# Side-chain swaps in a nanobody against a Caenorhabditis remanei DUF38 domain-containing protein

Target, the DUF38 domain-containing protein: MRLFGLNSLLPDLNHQIHVKKLFVHAESPESLQKNLLSILPCLKPKELGNIGVFVEDLDDREPEEALKTVRKIANLEQWKQAEELTTQDCFDDFPSEFLMHFKRFVILASGLREDFLINLRDFFSTSTNFESCTIDSYDLADCTEHLESFCEEVESGDPSIFLFHFKISDNSRKFFEFKIDYNEYVMVIEKKNF

Starting nanobody, numbered sequentially along the chain: DVQLVESGGGLVQAGGSLRVSCAASGRTDDIKTTGWFRQAPGKEREFVAAIMLDFLYSYYADSVKGRFTISRDSAKNTVYLQMNSLKPEDTAVYYCAAADRFFYNGYYPENRYKYWGQGTQVTVSS

This is the structural model for those sequences.
Amino acid sequence: MRLFGLNSLLPDLNHQIHVKKLFVHAESPESLQKNLLSILPCLKPKELGNIGVFVEDLDDREPEEALKTVRKIANLEQWKQAEELTTQDCFDDFPSEFLMHFKRFVILASGLREDFLINLRDFFSTSTNFESCTIDSYDLADCTEHLESFCEEVESGDPSIFLFHFKISDNSRKFFEFKIDYNEYVMVIEKKNF
Amino acid sequence: DVQLVESGGGLVQAGGSLRVSCAASGRTDDIKTTGWFRQAPGKEREFVAAIMLDFLYSYYADSVKGRFTISRDSAKNTVYLQMNSLKPEDTAVYYCAAADRFFYNGYYPENRYKYWGQGTQVTVSS
């Protein structure tokens, strides 16, 4: 079940409801946070697997008060038990410690700068729970050049698909595979084992 | 496979209203975004409006903002375009299109839409 604009109705429920996916949009980060605080407690924990958030106006950087609201959201079991997050490329709106439990990410991006990709690599390297990230980007220009700076390219067998590997640690036998699909205009990052 | 069928086109007087519909069938669970495009005679096809279905978030071309409203009926797998205050320059074939992903910040280049309808004619007379 997907919920939007129902904040006034949810407080009247006499029990938590069974929702697998919650996708919320708002005009500002403050409005999004208020909506999440209103809606999430009404949902049954552990059944909510997918959370999606979309903010129309990203120019409103939050002060210290907004960070307090994010901490309240991050402490909810509904947030902590969810496994997938769909969000925009404003990834740093939440402190990274509040995102470490997600296994799967879907990121909506206008383009992919090298510093953004390096920040994702570093974040995912610190998360023990990370499995995969899909980046839907309007523009994949220069992504292969960016990945070449810190990854090793490997053969894909398909001229429209480029594969890059980043070894996470010598001791873990784990690596990230970055797959760029120019037919679908998507990048997929997966954690894999040797 | 996804199939899209438009309906509701027709002839309307300037200042009038018309609602066109896009009914989806087949593997509709994969549809994340539905949009409307239009092509006037002798012009390139242009973006009109789109909705990210899970977010219920809508985007509009500047030329139609405030006049057109895109909406969804999830029970019928149908997306509507309500067109109010119609002008002769709104005359075009209106195409429904669908994509299996969300798009960033409302930009929806037509080559990212995988599924297309056949179009429905909207004619606005003086």

All structures and binding effects here are computed rather than measured, and may be mistaken.

## 1. Phe55→Leu and Leu56→Arg

The predicted outcome of Phe55→Leu with Leu56→Arg, against the starting baseline, is a large loss. In the binder's CDR2 loop, Phe55 lies against target Phe23, Val24, Gly52, Val53, Phe54 and Thr86, and Leu56 against target Phe4. The variant has no reliable bound structure, and neither swap can be blamed alone.

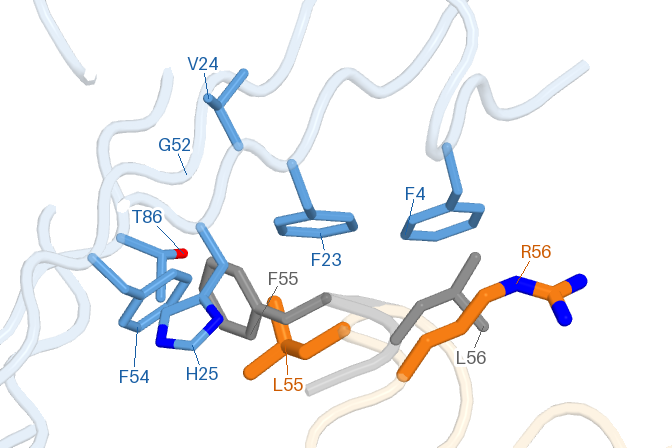
Phe55→Leu and Leu56→Arg near target Phe4, Phe23 and Phe54, with old side chains gray, new ones orange and target residues blue. The close-ups each come from a single predicted structure, whose polar contacts are dashed; the text follows the consensus of the predictions, so the two can differ.

## 2. Pro109→Asn

The binder bearing Pro109→Asn is predicted to engage the target more tightly than the baseline. In CDR3, proline only rests against target Tyr138, whereas asparagine's amide also hydrogen-bonds to it, a likely source of the gain. Binder Arg112 now packs against that tyrosine too. This candidate becomes the baseline.

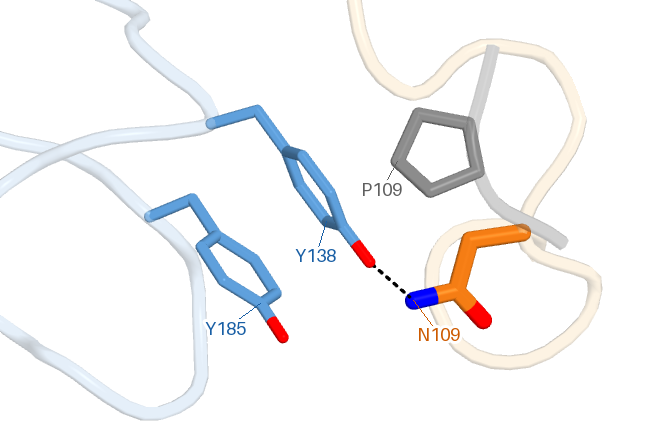
Pro109→Asn with target Tyr138 and Tyr185.

## 3. Leu56→Lys

Following Leu56→Lys, the binder is expected to bind about as tightly as the baseline, which is retained. Lysine gives up leucine's contact with target Phe4 and only grazes target His25. That contact seems dispensable, which points toward Phe55→Leu as the trouble in candidate 1.

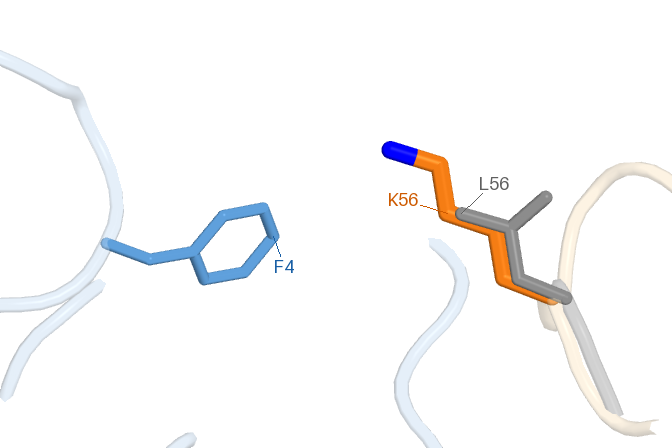
Leu56→Lys with target Phe4.

## 4. Arg101→Leu

Arg101→Leu is predicted to be highly detrimental to binding and is dropped. This CDR3 arginine only brushes target Asp136, Glu184 and Val186 in the baseline model, and leucine brushes the first two, so the contacts explain little. Arginine forms salt bridges with both acids in the starting model, however, suggesting that its charge matters.

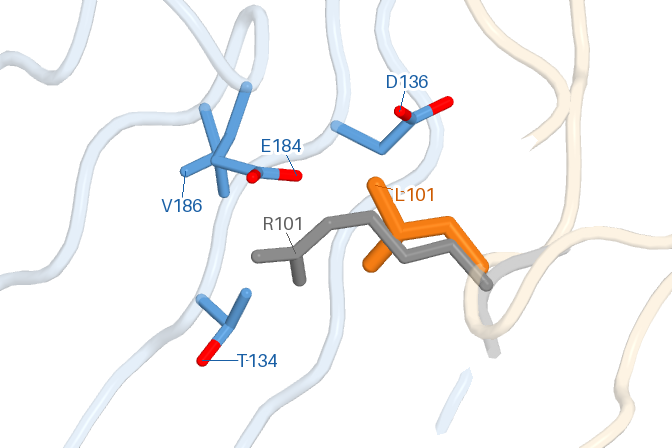
Arg101→Leu with target Asp136, Glu184 and Val186.

## 5. Phe103→Arg and Asn105→His

The modelled interface after Phe103→Arg and Asn105→His is less stable, and the baseline stands. In CDR3, Arg103 gains a salt bridge to target Asp136, which phenylalanine hardly reaches. His105, however, trades asparagine's hydrogen bonds to the backbone of target Ser110 and Tyr138 for simple packing, and binder Asn109 loses its bond to Tyr138. These losses may outweigh the new charge pair.

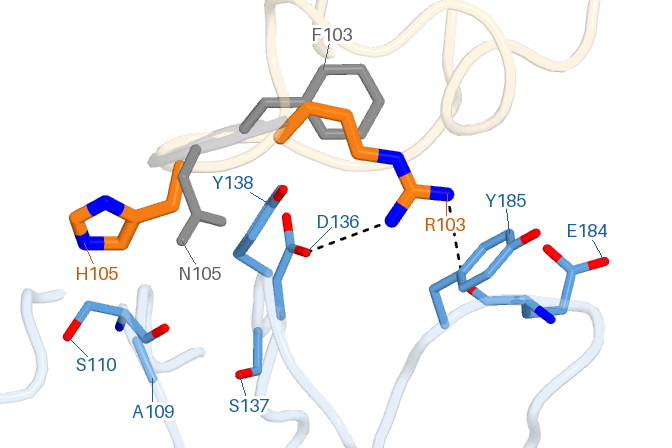
Phe103→Arg and Asn105→His with target Ser110, Asp136, Tyr138 and Glu184.

## 6. Ser58→Pro and Tyr104→Lys

With Ser58→Pro and Tyr104→Lys, the binder is predicted to hold the target more firmly, and both swaps enter the baseline. Position 58 in CDR2 makes no steady target contact either way. In CDR3, Lys104 keeps tyrosine's packing against target Phe54 and Leu108, while its charged tip adds a salt bridge to target Asp89 and a hydrogen bond to target Ser110. Lysine offers the more visible explanation, but proline could contribute by stiffening the backbone.

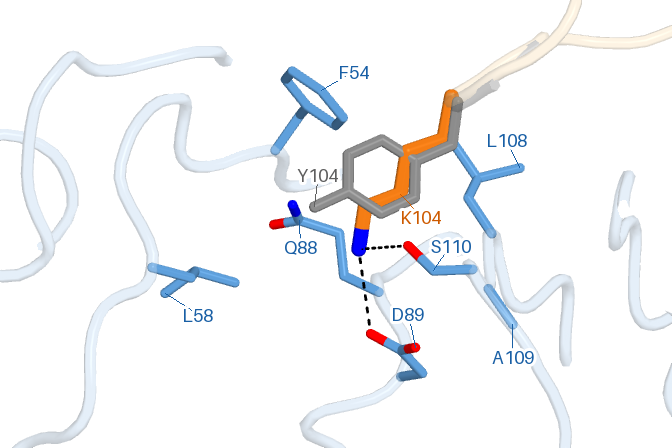
Tyr104→Lys with target Phe54, Asp89, Leu108 and Ser110.

## 7. Arg101→Lys

The computed outcome for Arg101→Lys is a loss, so arginine stays. In this baseline it forms salt bridges with target Asp136 and Glu184 and hydrogen-bonds to the latter's backbone. Of these bonds, lysine keeps only the Glu184 bridge. Charge alone appears insufficient, probably because arginine's broad guanidinium group can serve several partners at once.

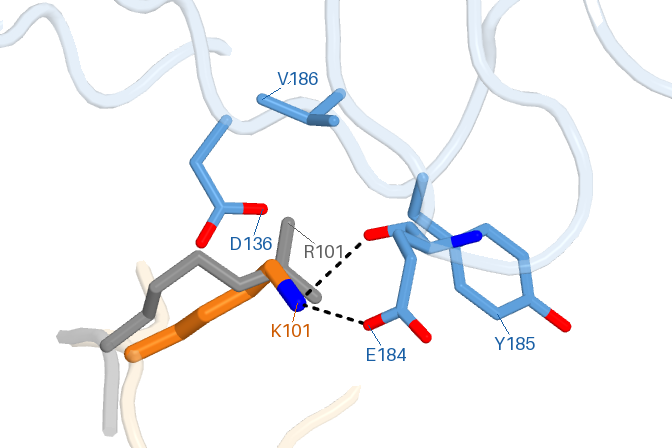
Arg101→Lys with target Asp136, Glu184 and Val186.

## 8. Tyr57→Arg and Asn105→Glu

The binder bearing Tyr57→Arg and Asn105→Glu engages the target more tightly in the prediction and becomes the baseline. In CDR2, Arg57 preserves tyrosine's packing against target His25 and Phe54 and turns its contact with target Glu56 into a salt bridge. Glu105 hydrogen-bonds to target Ser110, as asparagine does, and also packs against it. Either swap may supply the gain.

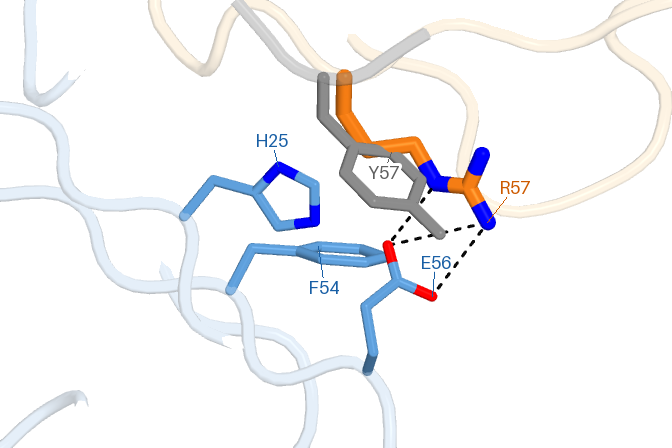
Tyr57→Arg with target His25, Phe54 and Glu56.

## 9. Phe55→Met

Following Phe55→Met, the binder is expected to bind far less tightly, and the swap is discarded. No dependable bound structure emerges. Methionine is hydrophobic but, like leucine in candidate 1, lacks the flat ring that presumably fits the strand surface around target Phe23, Gly52 and Phe54.

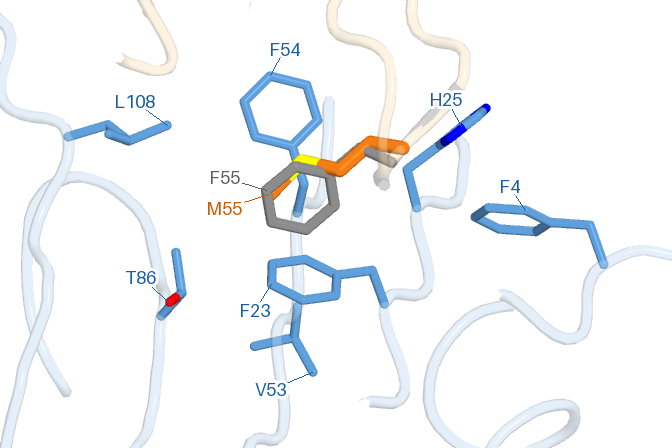
Phe55→Met with target Phe23, Val53, Phe54 and Thr86.

## 10. Phe102→Leu and Glu105→Gln

Phe102→Leu with Glu105→Gln is predicted to be detrimental, leaving the baseline unchanged. In CDR3, Phe102 spans target Phe23, Thr86 and Leu108, while the smaller leucine reaches only Leu108. Gln105 still lies against target Ser110 but lacks glutamate's hydrogen bond. Both changes could contribute.

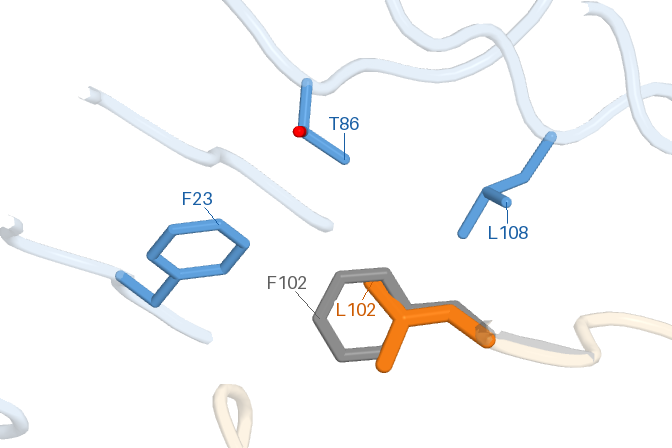
Phe102→Leu with target Phe23, Thr86 and Leu108.

## 11. Gly106→Asn

The modelled interface after Gly106→Asn is much less stable, so glycine stays. Asparagine packs against target Tyr138, which this CDR3 glycine only skims. Meanwhile binder Asn109 loses its hydrogen bond to Tyr138, and binder Arg112 loses both its contact with Tyr138 and its salt bridge to target Asp136. A side chain here seems to displace useful neighbors.

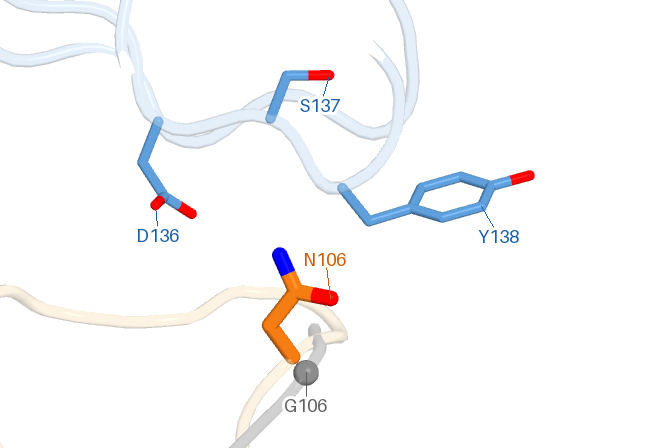
Gly106→Asn with target Asp136, Ser137 and Tyr138.

## 12. Glu105→Thr and Gly106→Ala

With Glu105→Thr and Gly106→Ala, the binder is predicted to hold the target far less firmly, and neither is kept. The shorter Thr105 loses the hydrogen bond to target Ser110, as does binder Lys104. Ala106 presses on target Tyr138, and binder Asn109 again loses its bond there. Even a methyl group may crowd position 106, though its effect is not isolated.

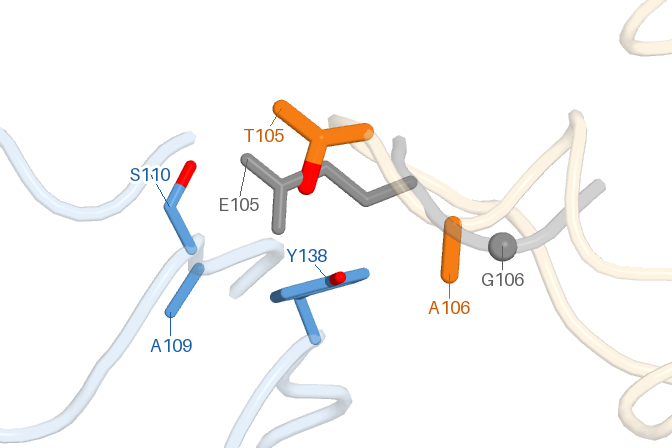
Glu105→Thr and Gly106→Ala with target Ala109, Ser110 and Tyr138.

## 13. Phe102→Ser

The predicted outcome for Phe102→Ser is a large loss, and the baseline remains. Small, polar serine touches target Leu108 but abandons target Phe23 and Thr86, and binder Asp54 loses its salt bridge to target Lys21. As with leucine in candidate 10, the side chain appears too small to cover this largely nonpolar patch.

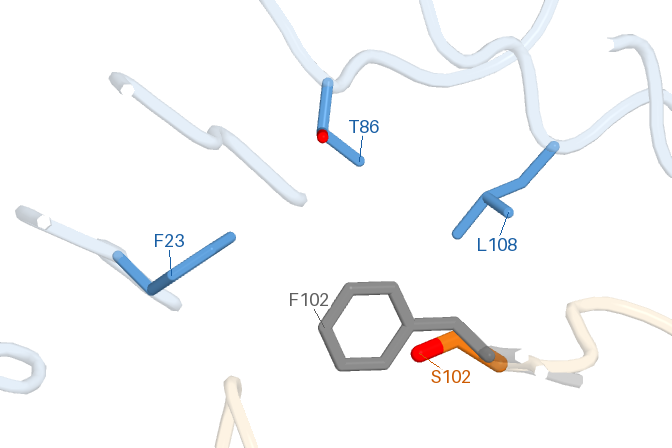
Phe102→Ser with target Phe23, Thr86 and Leu108.

## 14. Asp54→Glu and Arg112→Tyr

The binder bearing Asp54→Glu and Arg112→Tyr is expected to engage the target far less tightly and is set aside. In CDR2, Glu54 keeps aspartate's salt bridge to target Lys21 and adds one to target Arg2. In CDR3, Tyr112 still packs against target Tyr138 and Tyr185 but forfeits arginine's bridge to target Asp136. Binder Arg101 also loses its bridge to target Glu184, and binder Asn109 its bond to Tyr138. Disruption around the target's acids may dominate, but the swaps are not tested separately.

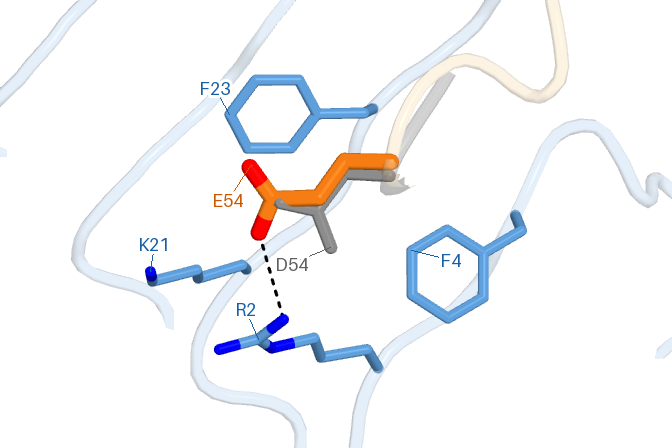
Asp54→Glu with target Arg2, Phe4, Lys21 and Phe23.

## 15. Glu105→Ala

Following Glu105→Ala, the binder is predicted to bind less tightly, so glutamate stays. Alanine cannot replace the hydrogen bond to target Ser110, and binder Lys104 loses its own bond to that serine. Every variant lacking a hydrogen bond from position 105 fares worse than its baseline, suggesting that this bond helps seat the loop.

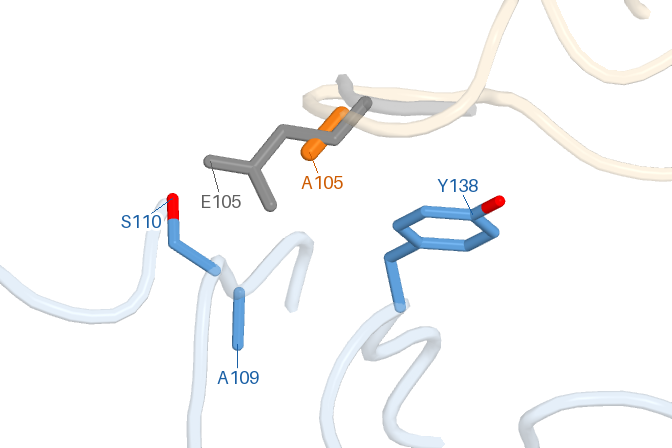
Glu105→Ala with target Ala109, Ser110 and Tyr138.

## 16. Asp54→Ile

Asp54→Ile is predicted to be strongly detrimental and is not adopted. Aspartate packs against target Lys21 and Phe23 and pairs with the lysine's charge, whereas the isoleucine variant cannot be placed on the target with confidence. A branched, nonpolar side chain probably suits this basic patch poorly.

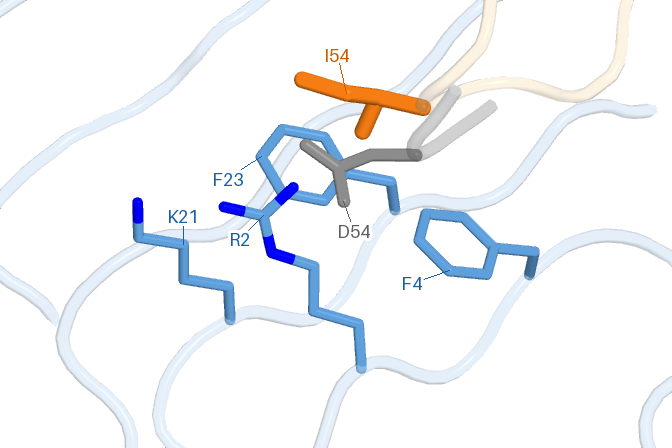
Asp54→Ile with target Arg2, Lys21 and Phe23.

## Final design and target preferences

The best design is candidate 8, which carries Tyr57→Arg, Ser58→Pro, Tyr104→Lys, Asn105→Glu and Pro109→Asn. It is predicted to bind far better than the starting nanobody, with a confidently modelled interface.

Final sequence: DVQLVESGGGLVQAGGSLRVSCAASGRTDDIKTTGWFRQAPGKEREFVAAIMLDFLRPYYADSVKGRFTISRDSAKNTVYLQMNSLKPEDTAVYYCAAADRFFKEGYYNENRYKYWGQGTQVTVSS

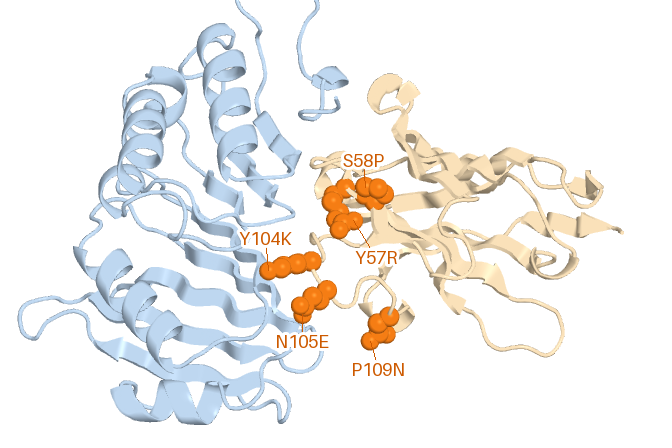
The final complex, with the target pale blue, the binder pale orange and side chains that differ from the start as orange spheres.

The predictions favor an aromatic core, with binder Phe55 and Phe102 covering the target strands around Phe23, Phe54, Thr86 and Leu108. Around it they favor matched charges: binder Asp54 against target Lys21, binder Arg57 against target Glu56, and binder Arg101 and Arg112 at the acidic patch of target Asp136 and Glu184. Hydrogen bonds complete the interface, from binder Lys104 and Glu105 to target Ser110 and from binder Asn109 to target Tyr138. Support for Arg57, Lys104 and Arg112 comes only from paired swaps, and position 56 tolerates lysine.

The predictions disfavor shrinking either core phenylalanine, replacing Arg101 even with lysine, making position 54 nonpolar, removing the hydrogen bond at 105 or adding a side chain at Gly106. New contacts tend not to pay when they cost existing bonds nearby.